# Designing a minibinder against a Massilia transporter

The target is a transporter from Massilia, and this sequence may be just one domain of it: MKKQFFTLIVSTAFASTAAAQITVTNPWIRATVLQQTASGAYLQVRSENNARLVAVNSPLAASVQLHKMEMNGQRMTMREVDAIELPAGATVNLASGGYHVMLSGLKRQLKEGDVVPLSLVVERKKGRLESIVVIAPVKPLTYAGVSGTAAQPIHH

The starting design is a helical minibinder of 91 residues: NEAYYAAMPTVWFLVPSIPDKEKREEKKEKLEELLEKIVELGLSEEELDKLVKIILKVILKYYLYPNPSKIENLVEEIFEKMEEFIEEVKQ

Backbone model:
């Protein structure tokens, strides 16, 4: 009696897990030269609901920053931002929209064939935080991705 | 130009790797100056792709044949190639 009742409760609890509403695709990181301590991560992220990417973390970096490349007149600058907006249903390309993920204080040289875990922290409505872990392969210095250029976010 | 925004962050990631703060700030300012000159040139996509390939060739040489040269020397070689490219396009 008691064992069968506990089994049903545990099964019901596991069946109630919510499906993830954040999709991360095509993560990758550029290989580094010797003595290089920073690199960029590239990926696409789509949220079914309005959300904000507020942090990225990795065990291989002392810190990870979100940056935006901006033109101030004819001068290009990289400015750190607190978050990247994820409009509902839009695929946000973290490279093509001028946004970049910078890993800093890399603990070792990143070589082609290495894999780097990335944890994306997404803020949802009412400040609820979710973490999504992806594994980013390290690509050659000459890797250009599909087009070699940034793509615009797809707006729904 | 979107190719410019996609390709040039690689150079931006090398400058923070320079350990000496004064040299790091000097190279950051020089990079911004060079990028301003490049923007003023109004490069075609083909010309920008050529510039990117020149820069990556320098980085790849350093990757394949690392020596006791410091990373600030890699950055300076990249800046020299950028300056050479700017002068070639003006001709």
């Amino acid at each position: 009696m008691k064992k069968q009742f506990f089994t049903l409760i545990v099964s019901t609890a596991f069946a109630s897990t919510a499906a993830a509403q954040i999709t991360v695709t095509n993560p990758w990181i550029r290989a580094t030269v010797l003595q290089q301590t920073a690199s960029g991560a590239y990926l696409q992220v789509r949220s079914e609901n309005n959300a904000r990417l507020v942090a990225v973390n990795s065990p291989l970096a002392a810190s990870v920053q979100l940056h935006k490349m901006e033109m101030n007149g004819q001068r290009m600058t990289m400015r750190e931002v607190d978050a990247i907006e994820l409009p509902a249903g839009a695929t946000v390309n973290l490279a093509s929209g001028g946004y970049h993920v910078m890993l800093s204080g890399l603990k070792r040289q990143l070589k082609e064939g290495d894999v780097v875990p990335l944890s994306l922290v997404v803020e949802r409505k009412k400040g609820r935080l979710e973490s999504i872990v992806v594994i980013a392969p390290v690509k050659p210095l000459t890797y250009a991705g599909v087009s070699g250029t940034a793509a615009q976010p797809i707006h729904h | 130009n979107e190719a410019y925004y996609a390709a040039m962050p690689t150079v931006w990631f090398l400058v923070p790797s320079i350990p000496d703060k004064e040299k790091r700030e000097e190279k950051k300012e020089k990079l911004e100056e060079l990028l301003e000159k490049i923007v003023e040139l109004g490069l075609s996509e083909e010309e920008l792709d050529k510039l990117v390939k020149i820069i990556l060739k320098v980085i790849l040489k350093y990757y394949l044949y690392p020596n006791p040269s410091k990373i600030e020397n890699l950055v300076e070689e990249i800046f020299e190639k950028m300056e050479e490219f700017i002068e070639e396009v003006k001709q």

Binder helix 1 lies across target strands bearing Arg30, Met69, Met76, His100 and Met102. Helix 2 runs beside the target's Met71, Gln74 and Arg75. Helices 3 and 4 and the loop between them meet the target loop from Val33 to Gln36, with helix 3 also reaching target Leu141.

All structures and effects here come from computational prediction, and none is measured. Each mutant is compared with the parent sequence, meaning the best design so far, and every mutation is in the binder.

## 1. Ala6Ser

Is Ala6Ser, in helix 1, predicted to weaken or strengthen binding?

Result: Neither; predicted binding is steady. Alanine only grazes target Ala150, whereas serine hydrogen-bonds to the backbone of target Ala144. The new bond brings no clear benefit, perhaps because a hydroxyl here can bond just as well to water. Ala6 stays.

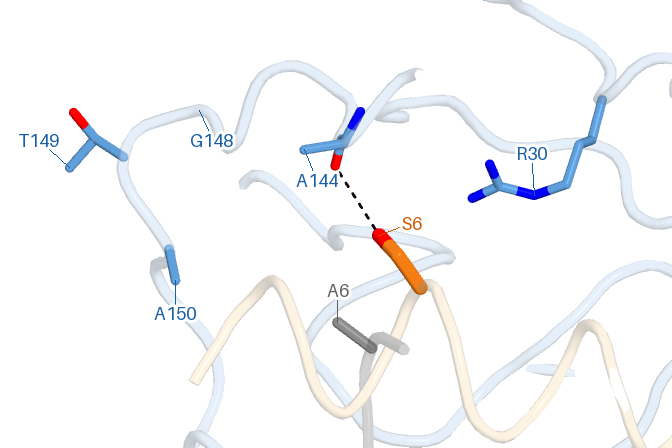
Ala6Ser near target Arg30, Ala144 and Ala150, with the old side chain in gray, the new one in orange and target residues in blue. Only one of the repeated predictions is pictured each time, with dashes for its possible hydrogen bonds; the description keeps to bonds found in a majority of the models.

## 2. Ser69Thr

Does Ser69Thr, in the loop before helix 4, do anything to predicted binding?

Result: Not really, it is neutral in the model. Both residues hydrogen-bond to target Gln35 through their backbone, which probably explains why an extra methyl group on the side chain matters little. Ser69 stays.

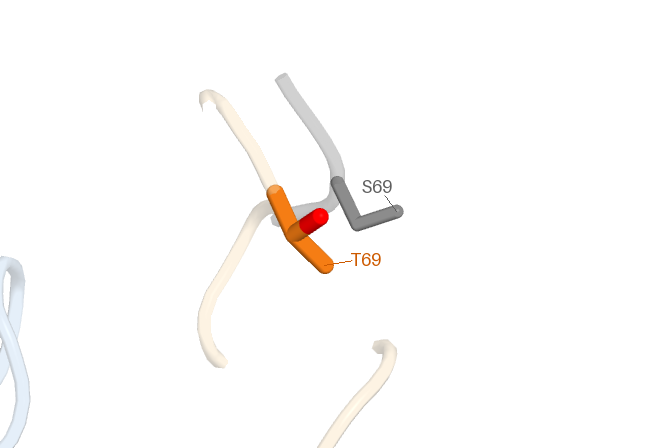
Ser69Thr, with no target residue close enough to be drawn.

## 3. Tyr63Phe

Is Tyr63Phe, in helix 3, expected to make this a weaker binder?

Result: Yes, predicted binding is weaker. Both rings rest against target Val33 and Leu141, so the contacts do not explain the loss. Phenylalanine lacks only the hydroxyl, which suggests that this spot prefers a ring with some polarity. The mutation is dropped.

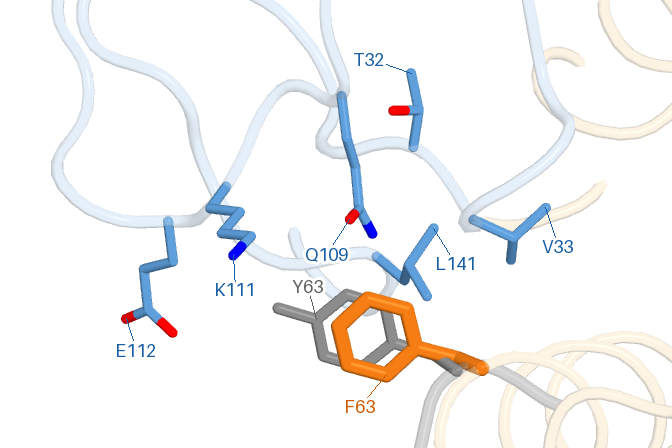
Tyr63Phe among target Thr32, Val33, Glu112 and Leu141.

## 4. Leu74Ala

Does Leu74Ala, in helix 4, weaken or strengthen binding in the model?

Result: It weakens predicted binding. Leucine just brushes target Val33, and alanine makes no lasting contact with the target. New contacts elsewhere, from binder Ala6 to target Arg30 and binder Pro66 to target Leu34, do not compensate. So faint a touch hardly accounts for the loss, and leucine's bulk may also brace the binder's own helices. Leu74 stays.

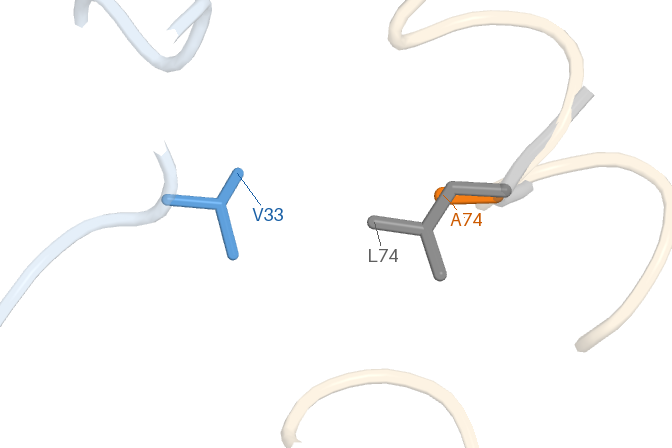
Leu74Ala beside target Val33.

## 5. Asn73Glu

Is Asn73Glu, also in helix 4, predicted to affect binding at all?

Result: Not really, the predicted effect is neutral. Neither residue makes steady contact with the target, so the added negative charge probably has no partner there to attract or repel. The parent sequence is kept.

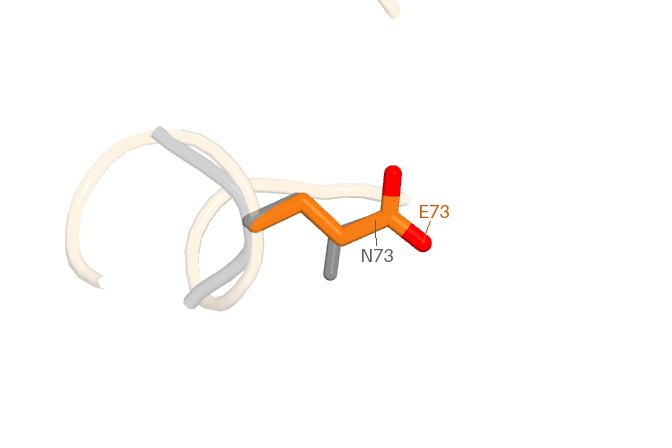
Asn73Glu, with no target residue near enough to show.

## 6. Leu60Met

Does Leu60Met, in helix 3, lower the predicted affinity?

Result: No, it is essentially unchanged. Leucine sits at the fringe of target Leu141 and Thr142, while the longer, more flexible methionine settles against Leu141. Either hydrophobic side chain seems adequate here, and the closer fit earns no clear gain. Leu60 stays.

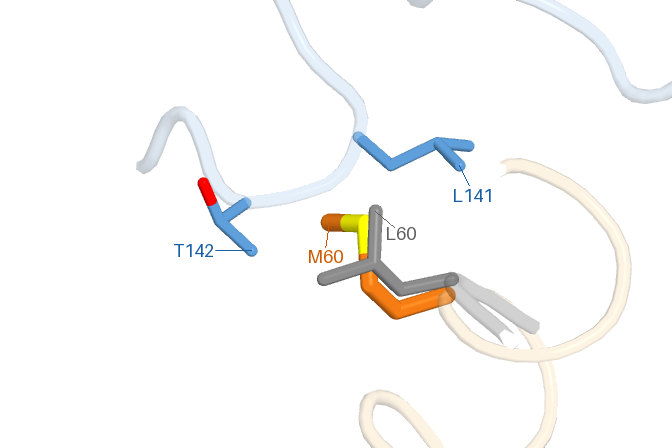
Leu60Met next to target Leu141 and Thr142.

## 7. Pro16Met

Is Pro16Met, in helix 1, expected to weaken or strengthen binding?

Result: It strengthens predicted binding. Proline lightly touches target Thr37 and Ala38, and methionine just as lightly touches target Ala38 and Met102. Elsewhere, contacts form with target Arg30, Leu34 and Gln74, while binder Glu29 loses its salt bridge to target Arg75.

These shifts offer no clear explanation. Proline lacks the backbone NH that a helix uses for hydrogen bonding, so replacing it may steady helix 1, and methionine suits the hydrophobic surface nearby. This mutant becomes the parent sequence.

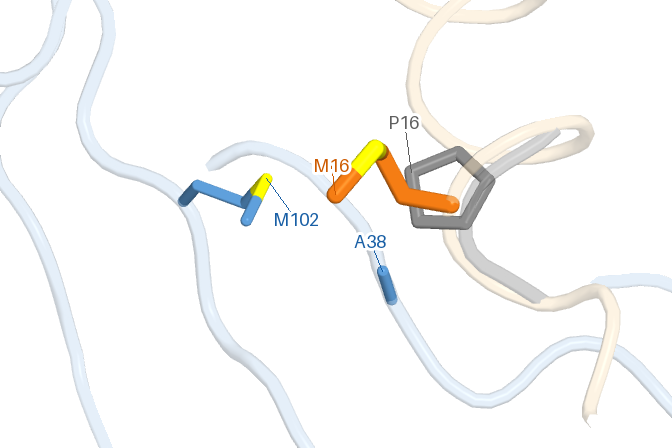
Pro16Met beside target Ala38 and Met102.

## 8. Ala6Asp

Does Ala6Asp, in helix 1, change predicted binding at all?

Result: Not really, the model finds it neutral. In the current parent sequence, the backbone of Ala6 hydrogen-bonds to target Arg30. Aspartate forms a salt bridge with that arginine instead. As with serine, the polar contact may only repay the cost of shedding water. Ala6 stays.

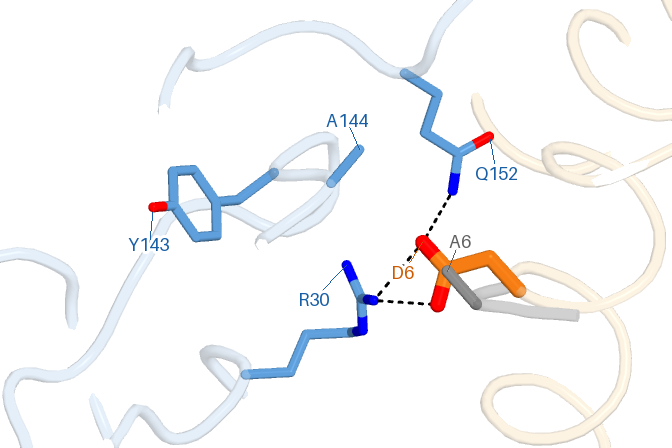
Ala6Asp near target Arg30, Tyr143 and Ala144.

## 9. Tyr5Phe

Is Tyr5Phe, in helix 1, predicted to make the binder weaker?

Result: No, predicted binding holds level. Tyrosine has only a glancing contact with target His100 in this parent sequence, and phenylalanine leans on target Met69. Binder helix 2 also gains contacts with target Arg75, without net benefit. The hydroxyl appears dispensable here, unlike at binder position 63. Tyr5 stays.

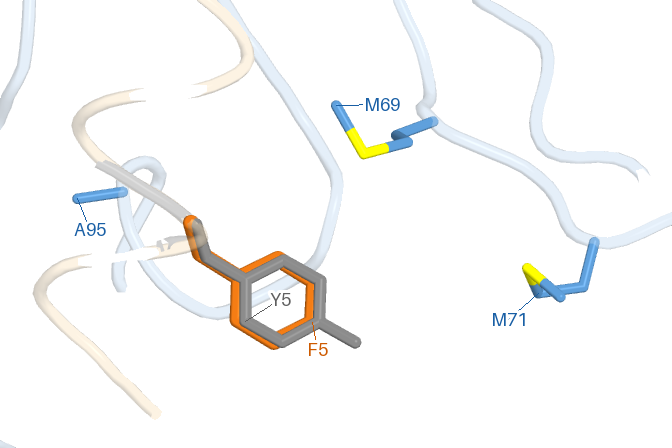
Tyr5Phe near target Met69, Met71 and Ala95.

## 10. Pro9Glu

Does Pro9Glu, in helix 1, weaken or strengthen the modelled binding?

Result: It strengthens it, by prediction. Proline rests against target Met69 and His100 but has no polar side chain to offer. Glutamate keeps the Met69 contact and hydrogen-bonds to target Tyr42, Ser96 and His100. Nearby, binder Met8 meets target Met76 and binder Met16 closes in on target Met102, although binder Ala6 loses its bond to target Arg30.

The likely reason for the gain is that a carboxylate can accept hydrogen bonds from a whole cluster of donors, while the carbon stem of glutamate lies along the methionine. Removing a proline may also help the helix. This mutant, carrying Glu9 and Met16, is the new parent sequence.

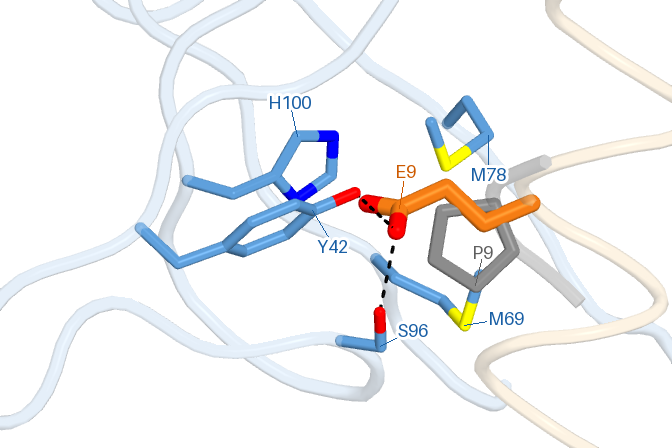
Pro9Glu among target Tyr42, Met69, Ser96 and His100.

## 11. Leu56Ser

Does Leu56Ser, in helix 3, have any predicted effect on binding?

Result: Not really, it comes out neutral. Leucine skims target Leu141 and Thr142, and serine skims only Thr142. Binder Leu60 also loses its hold on both. This edge of the interface appears to tolerate a small polar residue. Leu56 stays.

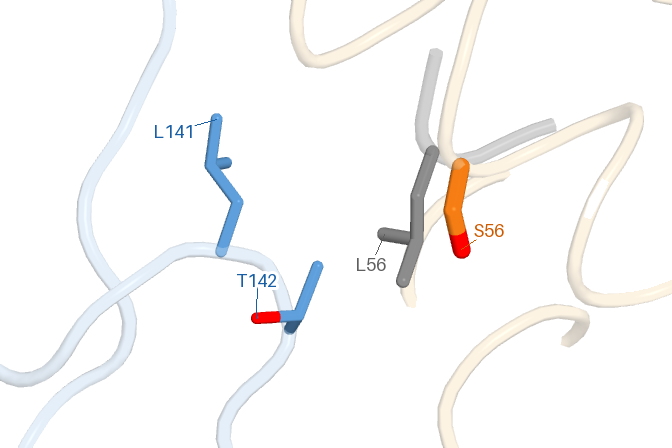
Leu56Ser near target Leu141 and Thr142.

## 12. Glu36Gln

Is Glu36Gln, in helix 2, expected to cost any affinity?

Result: No, predicted affinity is about the same. Glutamate forms a salt bridge with target Arg75, whereas the uncharged glutamine lies against target Gln74. That bridge has come and gone in earlier neutral mutants, which suggests a loose pairing that contributes little. Glu36 stays.

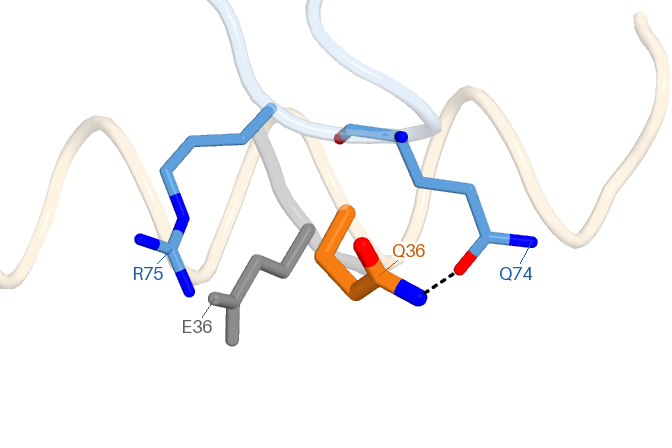
Glu36Gln beside target Gln74 and Arg75.

## 13. Phe13Met

Is Phe13Met, in helix 1, predicted to weaken or strengthen binding?

Result: Neither; modelled binding is steady. Phenylalanine covers target Ala38, Ser39, Gly40 and Met102, and methionine reaches all but Gly40. The small target residues leave room for a large side chain, and hydrophobic bulk seems to serve whether or not it is aromatic. Phe13 stays.

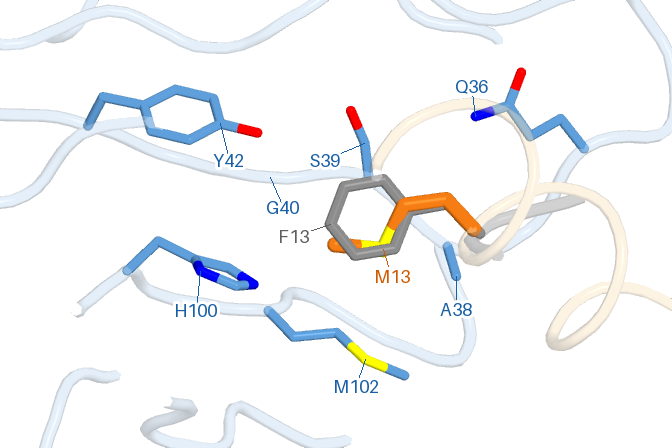
Phe13Met over target Ala38, Ser39, Gly40 and Met102.

## 14. Ser17Asn

Does Ser17Asn, in helix 1, do anything to binding in the model?

Result: Yes, predicted binding is far weaker. Serine nestles against target Gln36 and Thr37 and hydrogen-bonds to the backbone of target Thr37 and Ala38. With asparagine, the model cannot place the binder reliably, so its contacts are unknown. A plausible reading is that the larger amide cannot fit where a short hydroxyl sits so close to the target backbone. Ser17 stays.

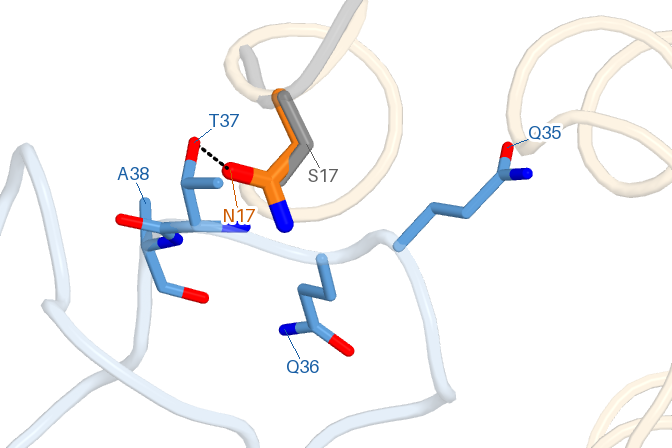
Ser17Asn near target Gln36, Thr37 and Ala38.

## 15. Val39Gly

Does Val39Gly, in helix 2, make this a weaker binder in the prediction?

Result: No, predicted binding hardly moves. Valine touches target Gln74, while glycine makes only slight contact with target Gln74 and Arg75. Binder Glu36 loses its salt bridge to target Arg75, and binder Tyr63 loses a hydrogen bond to the backbone of target Glu112. None of these contacts seems essential. Val39 stays.

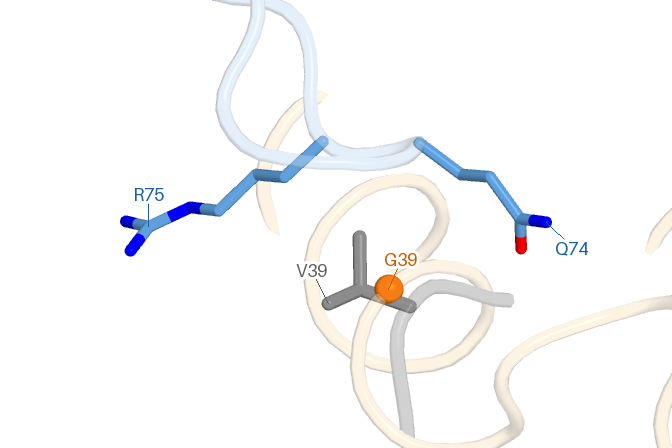
Val39Gly beside target Gln74 and Arg75.

## 16. Tyr63His

Is Tyr63His, in helix 3, expected to weaken or strengthen binding?

Result: It strengthens predicted binding. In the parent sequence, tyrosine contacts target Thr32, Val33 and Leu141 and hydrogen-bonds to the backbone of target Glu112. Histidine retains only the Val33 and Leu141 contacts. However, binder Tyr62 gains a hydrogen bond to target Gln35, and binder Pro68 comes against target Leu34.

The smaller ring may let this part of the binder settle closer to the target loop. Since phenylalanine does worse than tyrosine and histidine better, ring polarity may matter more than the particular bond to Glu112. The mutation is kept.

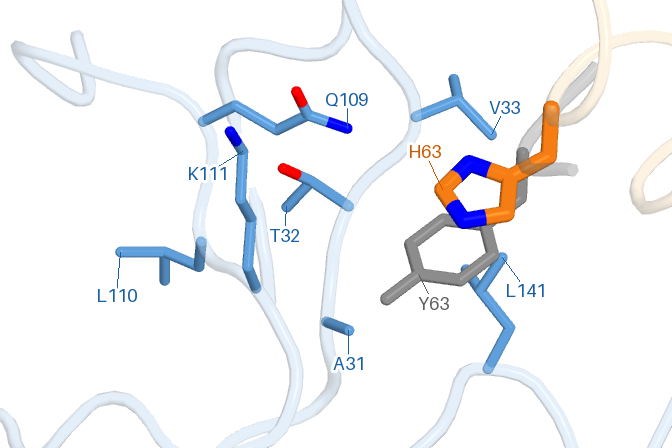
Tyr63His among target Thr32, Val33, Gln109 and Leu141.

## The final design

The best design combines Pro9Glu, Pro16Met and Tyr63His: NEAYYAAMETVWFLVMSIPDKEKREEKKEKLEELLEKIVELGLSEEELDKLVKIILKVILKYHLYPNPSKIENLVEEIFEKMEEFIEEVKQ

It is predicted to bind far better than the starting design, and its interface is modelled with confidence.

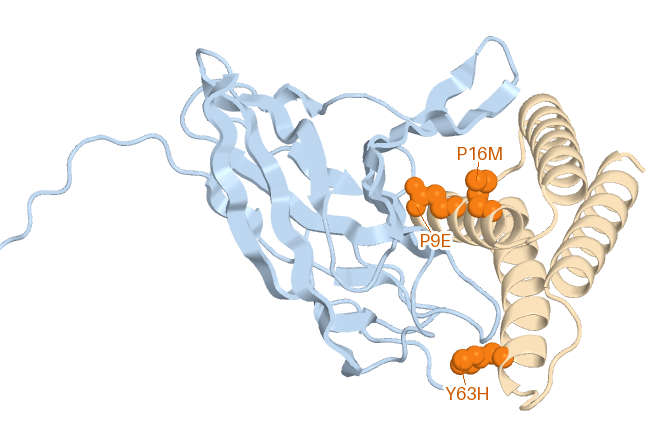
The final complex, with the target in pale blue, the binder in pale orange and the side chains that differ from the start as orange spheres.

## What this target wants from a binder

The predictions favor a helix 1 closely matched to the target's strands. That means glutamate at binder position 9 for target Tyr42, Ser96 and His100, a large hydrophobic residue at 13, methionine at 16 near target Met102, and a small serine at 17 against the target backbone.

On the other side, they favor a compact polar ring at binder position 63, against target Val33 and Leu141, and keeping leucine at 74. Binder Tyr62 and the backbones of binder Ser69 and Ile71 hydrogen-bond to target Gln35, though the value of those bonds is untested.

Binder positions 5, 6, 36, 39, 56, 60, 69 and 73 tolerate the substitutions tried, and salt bridges to target Arg30 or Arg75 show little predicted benefit. The choices to avoid are proline at binder positions 9 and 16, phenylalanine at 63, alanine at 74 and, above all, asparagine at 17.